# Reading a minibinder's interface, mutant by mutant

The target is a Eubacteriales enzyme of the isoleucine patch superfamily, annotated as a carbonic anhydrase/acetyltransferase.

Target sequence: MSQTMKKPQIAGNVFLADGCKVLGEVEIGEHSSVWYNSVIRGDLAKIQIGEYTNIQDLVTIHVNGNQPVIIEDHVTVGHSAIVHGCTIRKGSLVGMGAIVLDGAVINEETSIAAGAIVPGNKTYPPRVMLMGVPARVVRELTESEVQALYETAERYAQKARDAKLADNID

Starting binder: GDDDEDDDELEEFFRLFRAYVRAFARTARRHFRAIAENADFSEEELRDAFENFADDFEIELRFFRNYFEELRN

Predicted structure:
Amino acid sequence: MSQTMKKPQIAGNVFLADGCKVLGEVEIGEHSSVWYNSVIRGDLAKIQIGEYTNIQDLVTIHVNGNQPVIIEDHVTVGHSAIVHGCTIRKGSLVGMGAIVLDGAVINEETSIAAGAIVPGNKTYPPRVMLMGVPARVVRELTESEVQALYETAERYAQKARDAKLADNID
Amino acid sequence: GDDDEDDDELEEFFRLFRAYVRAFARTARRHFRAIAENADFSEEELRDAFENFADDFEIELRFFRNYFEELRN
């Protein structure tokens, strides 16, 4: 509320689905997508979203003052997840309905199971599966599972290209 | 005495899986209620949302299946 809202900077090939709202200091890189009814609000700090990243339906991404959101490349943020003031590194999956709180750092290629709550100011190793309330490491991911995380992100990039072409037909 | 650590790990897995299924059901209900109540969405958009949700659920189940298989080995 204390800052004049900046305009989002969104790469030209990003798909923004109906019902989504992207407001304030938000950057979204190439081949990324934001799906139905999601809200990305960079009003108190910056939200930076990389390339080939998909923000699925009904996601909330928000910040606190001096608590930006950084979401790197090839990240999947699952349906109804809440990402608040935290860092999600490349190739990771935030499972459906999961909540990631201020100051948390999710390192590379990590899967957060659906419904998990990642407490604030915690940092987790890369290539693990996090589960539960509060979330904890339950195992390491296999190489094929890490590959599946990237394949999901690439599949969403293709869905976004297809959807954007369909919108342009009119 | 007779401490079955493998049984404890499997019981913990099912406890976590049950919590996941409940979270998924809550998420699905809220998600599709919110979309269905928005009169601006076309039937194509609703179908697209449903298909994407179903695909993404299958991916998350794969991770749980793999976790279960690891505990069984």
């Amino acid at each position: 509320m204390s800052q004049t809202m900046k305009k989002p900077q969104i790469a030209g090939n990003v798909f923004l689905a109906d019902g989504c709202k992207v407001l304030g200091e938000v950057e979204i890189g190439e081949h990324s997508s934001v799906w139905y009814n999601s809200v990305i609000r960079g009003d108190l700090a910056k939200i930076q979203i990389g390339e080939y990243t998909n923000i699925q339906d009904l996601v909330t991404i928000h910040v606190n003052g001096n608590q930006p959101v950084i979401i790197e490349d090839h990240v999947t943020v699952g349906h109804s997840a809440i990402v608040h003031g935290c860092t999600i590194r490349k190739g990771s999956l935030v499972g459906m309905g999961a909540i990631v709180l201020d100051g948390a750092v999710i390192n590379e290629e990590t899967s957060i199971a659906a419904g998990a709550i990642v407490p604030g100011n915690k940092t987790y190793p890369p290539r693990v599966m996090l589960m539960g309330v509060p979330a904890r490491v339950v195992r390491e991911l296999t190489e094929s599972e890490v590959q599946a995380l990237y394949e999901t992100a690439e599949r969403y990039a293709q869905k976004a290209r297809d959807a954007k072409l369909a919108d342009n037909i009119d | 005495g007779d401490d079955d650590e493998d049984d404890d790990e499997l019981e913990e897995f099912f406890r976590l899986f049950r919590a996941y299924v409940r979270a998924f059901a809550r998420t699905a209900r809220r998600h599709f209620r919110a979309i269905a109540e928005n009169a601006d969405f076309s039937e194509e958009e609703l179908r697209d949302a449903f298909e994407n949700f179903a695909d993404d659920f299958e991916i998350e189940l794969r991770f749980f299946r793999n976790y279960f298989e690891e505990l069984r080995n």

Every structure here is a model, and every verdict on binding is computed rather than measured.

The 73-residue binder lays two helices against the target. Helix 1 reaches the target's R136, M131, M96 and D57, while F41, in the binder's connecting loop, rests near the target's D18 and Y36. Helix 2 runs from the target's Y36 past H79 and M96 to R139, also touching helical residues from E145 to K159.

Each mutant is compared with the reference, the best design so far. Substitutions always name binder residues.

## L16R + F53L + D56G + E70T

What impact do these substitutions have on binding strength?

Result: Predicted binding strength decreases, so the starting design remains the reference.

In helix 2, D56 hydrogen-bonds to the target's Q56, H79 and Y156. Glycine loses those bonds and tends to destabilize helices, making it the likeliest culprit. T70 also slips away from the target's R139, whereas R16 and L53 keep their predecessors' partners.

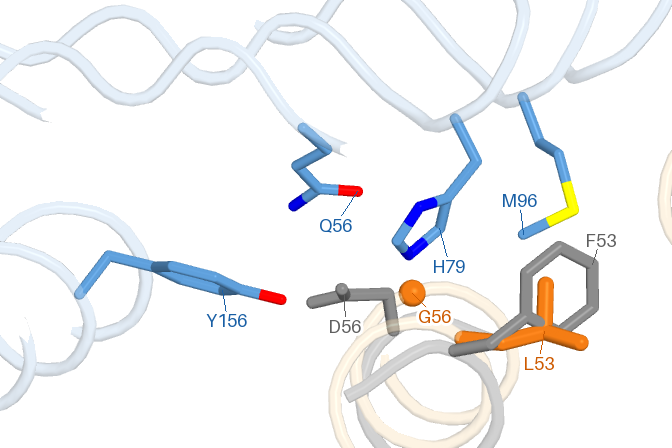
D56G and F53L near the target's Q56, H79, M96 and Y156, with old side chains gray, new ones orange and target residues blue. Each close-up shows one of several predicted models, with close polar atoms joined by dashes; a bond that most other predictions lack is treated as absent in the text.

## E44R + E45Q + F63M + Y67V

Does this mutant hold the target more tightly?

Result: In the model, yes. It becomes the reference, carrying all four substitutions forward.

Early in helix 2, E45 sits beside the target's like-charged D18; neutral Q45 hydrogen-bonds to it instead. R44 adds a salt bridge to the target's D167. Farther along, M63 keeps most of phenylalanine's contacts, and V67 touches the target's M129 and R139. Better charge matching plausibly helps, though no substitution is isolated.

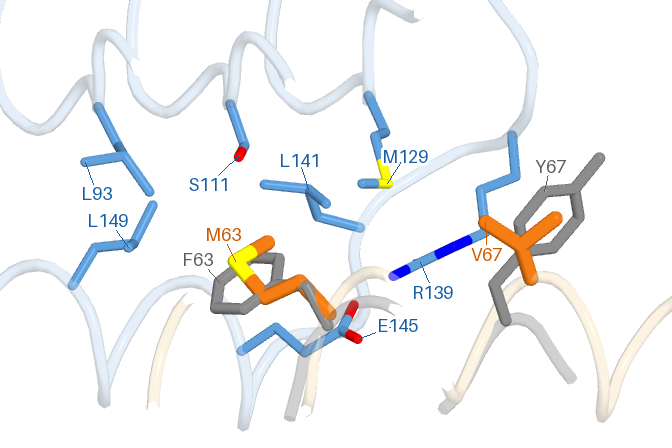
F63M and Y67V beside the target's S111, M129, R139, L141 and E145.

## A49I + F57K

Does binding go down after these substitutions?

Result: Yes, it is predicted to go down, and both are discarded.

I49 leans on the target's Y36 as alanine did, and K57, like phenylalanine, only grazes the target's M96. These helix 2 contacts explain little, although the binder's H31, M63 and V67 each lose a contact elsewhere.

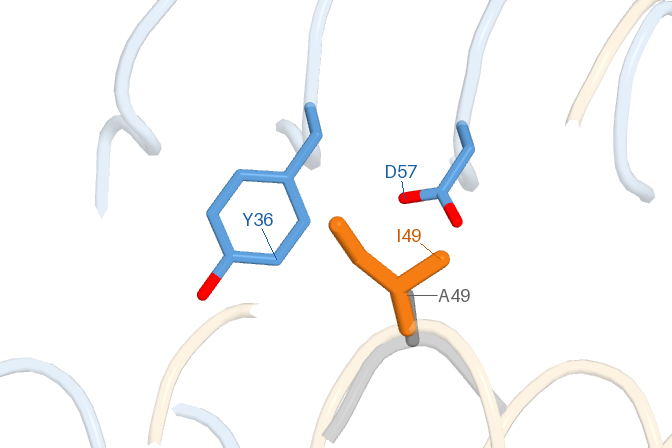
A49I near the target's Y36 and D57.

## L16I + F17A + I35V + D48E

Is this a gain-of-affinity combination?

Result: No, predicted affinity is about unchanged, and the reference stays.

In helix 1, I16 preserves the hydrophobic contact with the target's M131, while positions 17 and 35 have little contact to lose. The longer E48 reaches the target's W35 and hydrogen-bonds to Y36, without a net benefit.

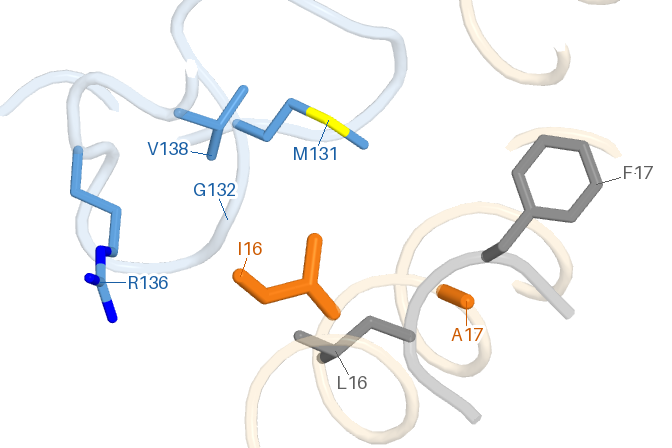
L16I and F17A with the target's M131, G132, R136 and V138.

## N52T + I59F + F64H

How does this trio affect binding strength?

Result: Computed binding strength decreases, so none is kept.

Along helix 2, T52 loses asparagine's hydrogen bond to the target's K159, and F59 gains contact with A148 and T152. H64 trades the target's M131 for A113, M129 and a hydrogen bond to S111. The binder's D56 also releases the target's Q56. These mixed changes identify no single cause.

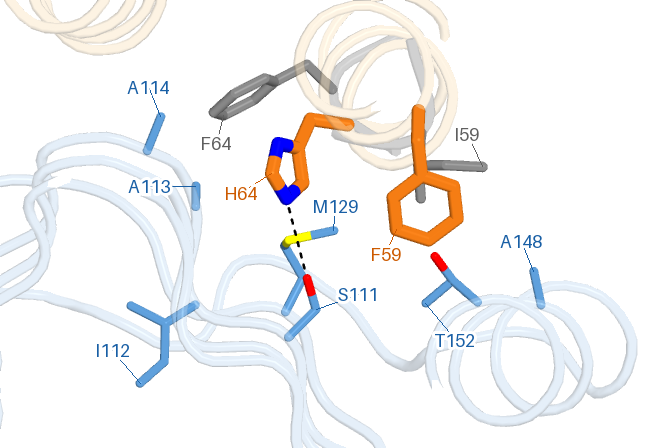
F64H and I59F among the target's S111, A113, M129, A148 and T152.

## F17Y + F41M + F53S

Is this mutant's grip tighter?

Result: Seemingly not; its modelled grip loosens, and the reference stands.

The loop's F41 spans the target's D18, Y36 and N37, but methionine reaches only Y36. Small, polar S53 gives up phenylalanine's packing against the target's H79 and M96. Y17 stays off the interface, so lost packing at 41 and 53 is the probable cost.

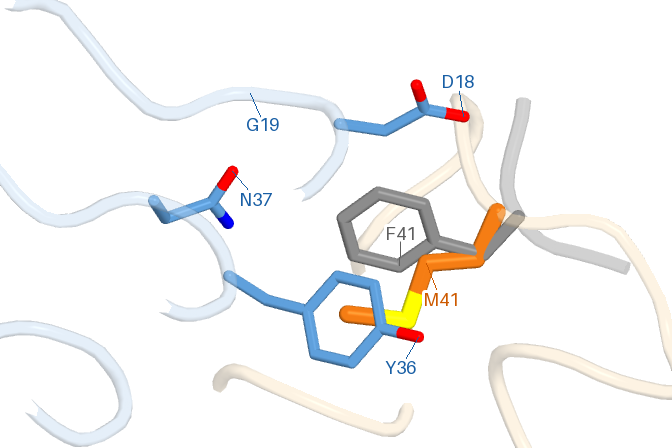
F41M beside the target's D18, Y36 and N37.

## H31I + I35V + F64H

Do these substitutions weaken binding?

Result: Yes, the prediction is weaker binding, and they are dropped.

H31, in helix 1, hydrogen-bonds to the target's D57 and nestles against L58 and H79. Isoleucine cannot make that bond and retains only H79, suggesting that this site prefers a polar ring. V35 makes no lasting contact, and H64 again leaves the target's M131, so the blame may be shared.

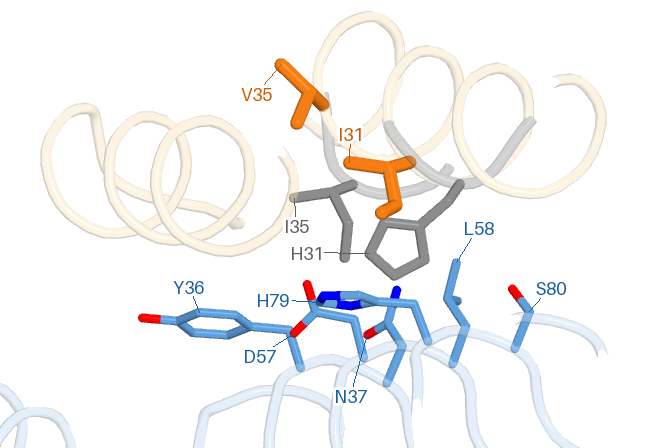
H31I and I35V near the target's Y36, N37, D57, L58 and H79.

## F41W + R44K + D55E + M63W

Does this combination gain affinity?

Result: No, predicted affinity falls sharply, and the reference is retained.

W41 touches only the target's Y36. W63 finds hydrophobic neighbors but loses the target's S111 and the backbone hydrogen bond to R139. K44 drops the salt bridge to the target's D167, while E55 adds one to R155. Tryptophan may be too bulky at one or both sites.

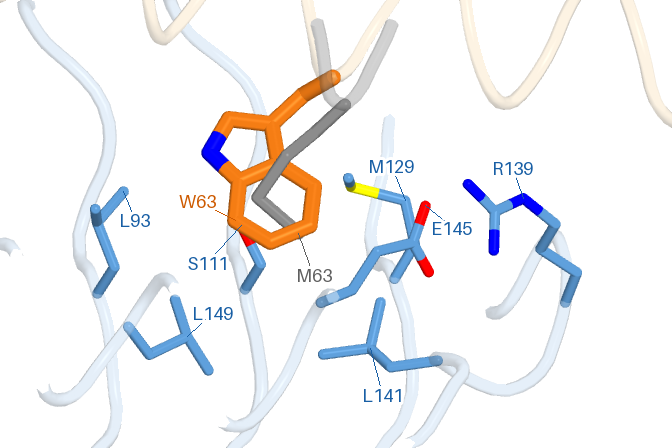
M63W among the target's S111, M129, R139, L141, E145 and L149.

## F17Y + R44A + E60D + M63A

What happens to binding strength here?

Result: Predicted binding strength drops steeply, and the mutant is set aside.

The model cannot place this binder reliably, so its new contacts are unknown. In the reference, E60 hydrogen-bonds to the backbone of the target's M96, and M63 sits against S111, L141 and E145. Shortening both may remove neighboring supports of helix 2, while A44 cannot form arginine's salt bridge.

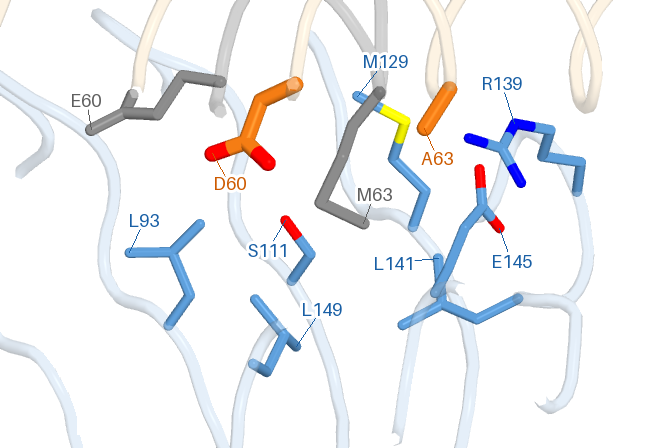
M63A and E60D, laid onto the reference's pose, with the target's S111, R139, L141 and E145.

## D55E + M63F + F64H

Does this mutant hold on more firmly?

Result: Seemingly not; its computed grip stays similar, leaving the reference in place.

E55 pairs with both R155 and K159 on the target. F63 covers more surface than methionine and keeps the backbone bond to the target's R139, while H64 this time stays against M131. Position 63 appears to accept either methionine or phenylalanine.

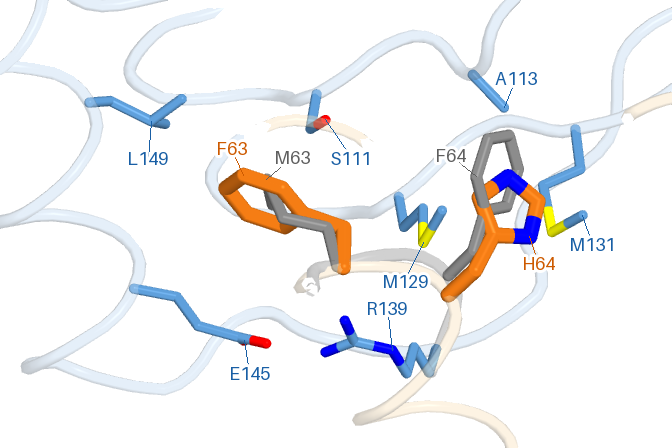
M63F and F64H near the target's S111, M129, M131, R139 and L149.

## F17Y + R44N

Does binding decline with this pair?

Result: No, it is predicted to stay level, and the reference is unchanged.

Position 17 remains away from the target. N44 gives up arginine's contact with the target's A166 and its salt bridge to D167. That bridge therefore seems dispensable, perhaps because water competes for exposed charges.

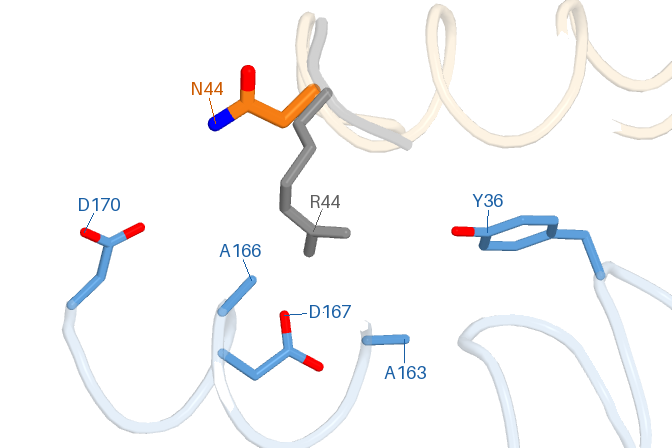
R44N near the target's A163, A166, D167 and D170.

## Y20L + A49Q + F53L

Is this a gain-of-affinity set?

Result: Yes, predicted affinity improves, and all three enter the new reference.

L20 keeps the target's A114 but releases M131. Q49 stays against the target's Y36, and L53 against H79 and M96. The gains appear elsewhere: the binder's T27 meets the target's S80, H31 hydrogen-bonds to H79, and D48 to Y36. Replacing aromatic rings with leucines may let the helices settle better.

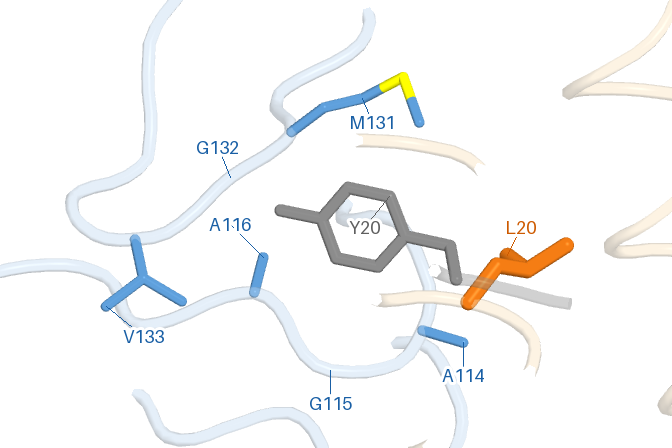
Y20L beside the target's A114, G115 and M131.

## E12R + T27G + H31N + N66S

What impact does this set have on binding strength?

Result: Modelled binding strength decreases greatly, so the reference holds.

Helix 1 suffers along its length. Reversing the charge at 12 breaks the salt bridge to the target's R136. G27 abandons packing against the target's H79, S80 and M96, and N31 loses histidine's bonds to D57 and H79. In helix 2, S66 hydrogen-bonds to the target's R139 instead of E145. The losses probably add up.

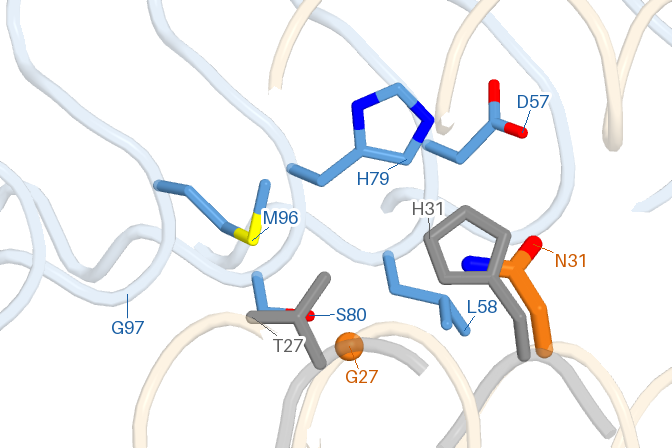
H31N and T27G with the target's D57, L58, H79, S80 and M96.

## A23L + F24Y + D48Y + D55L

Does this mutant grip more tightly?

Result: Seemingly not; its predicted grip is far looser, and it is discarded.

L23, Y48 and L55 all touch more of the target, and Y24 stays on M96. However, Y48 loses aspartate's hydrogen bond to the target's Y36. The binder's H31 and D56 also lose bonds to the target's H79 and Y156, respectively. Added bulk may disturb the polar contacts.

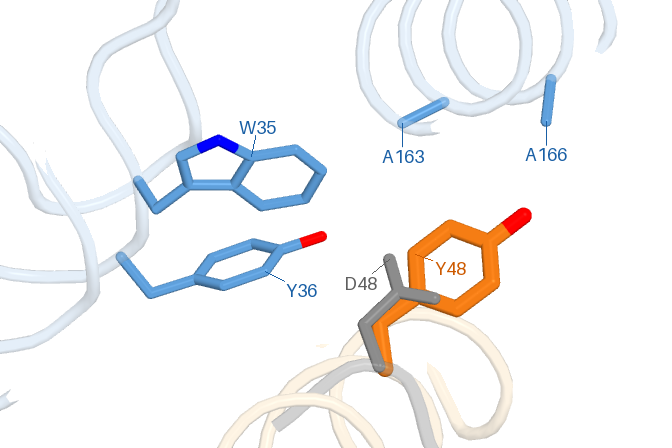
D48Y beside the target's W35, Y36, A163 and A166.

## I59F + E70D

Does binding go down with these two?

Result: No, it is predicted to go up, and this mutant becomes the reference.

I59 only brushes the target, whereas phenylalanine reaches the nonpolar patch formed by L93, A148 and L149. D70 adds a salt bridge to the target's R139. Either could help. I59F also appeared in a weaker mutant, so its companions evidently matter.

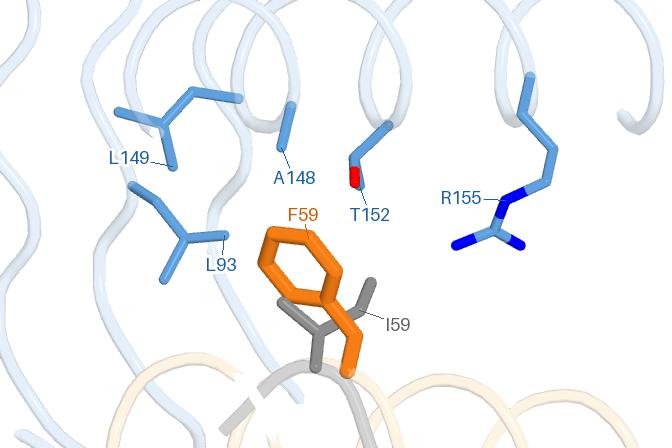
I59F among the target's L93, A148, L149, T152 and R155.

## D8R + A19L + N52T

Do these substitutions gain affinity?

Result: No, computed affinity is essentially unchanged, and none is carried forward.

R8 stays clear of the target, while L19 gains contact with its G132 and V133. T52 touches the target's Y156 and K159 but loses the hydrogen bond to K159, and the binder's D55 loses its salt bridge there. These changes may cancel, or each may matter little.

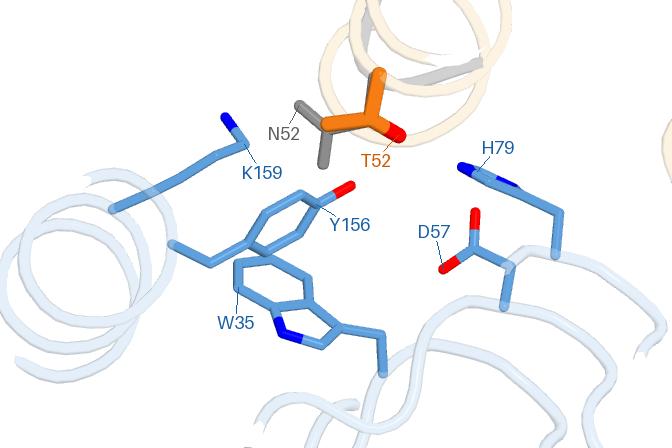
N52T near the target's H79, Y156 and K159.

## E12W + F59S + V67Q

How does binding strength respond to this trio?

Result: Predicted binding strength decreases markedly, and the reference stays.

S59 vacates the target's nonpolar patch, and W12 replaces the salt bridge to R136 with simple packing. Q67 leaves the target's M129 for M131, V138 and a hydrogen bond to R139. The losses at 12 and 59 probably outweigh that gain.

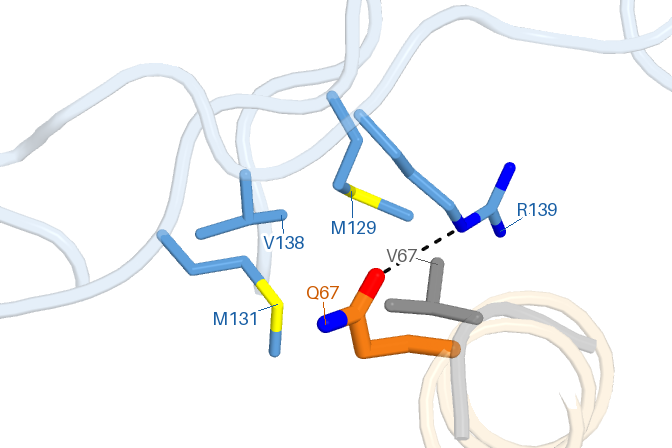
V67Q with the target's M129, M131, V138 and R139.

## The best design

The best design carries Y20L + E44R + E45Q + A49Q + F53L + I59F + F63M + Y67V + E70D. It is predicted to bind far better than the start, with a confidently modelled interface.

Final binder: GDDDEDDDELEEFFRLFRALVRAFARTARRHFRAIAENADFSERQLRDQFENLADDFEFELRMFRNVFEDLRN

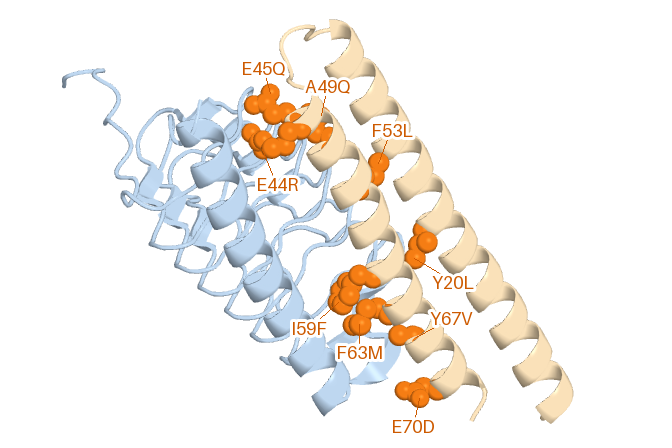
The whole final complex, with the target pale blue, the binder pale orange and side chains that differ from the start as orange spheres.

## What this target wants

Because substitutions come in groups, these preferences are inferences. The predictions favor a polar center: binder H31 against the target's D57 and H79, D56 against H79 and Y156, and E60 reaching the backbone of M96 and A114.

Around it, they favor fitted hydrophobic side chains: phenylalanine at 41 over the target's Y36, leucine at 20 and 53, phenylalanine at 59 against L93 and L149, and methionine or phenylalanine at 63. At the edges, they favor acids at 12 and 70 facing the target's R136 and R139, and neutral glutamine at 45 beside D18. Binder positions 17 and 44 appear tolerant.

The predictions disfavor glycine at 27 or 56, very small side chains at 53, 59 or 63, tryptophan at 41 or 63, and extra bulk that comes at the expense of the central hydrogen bonds.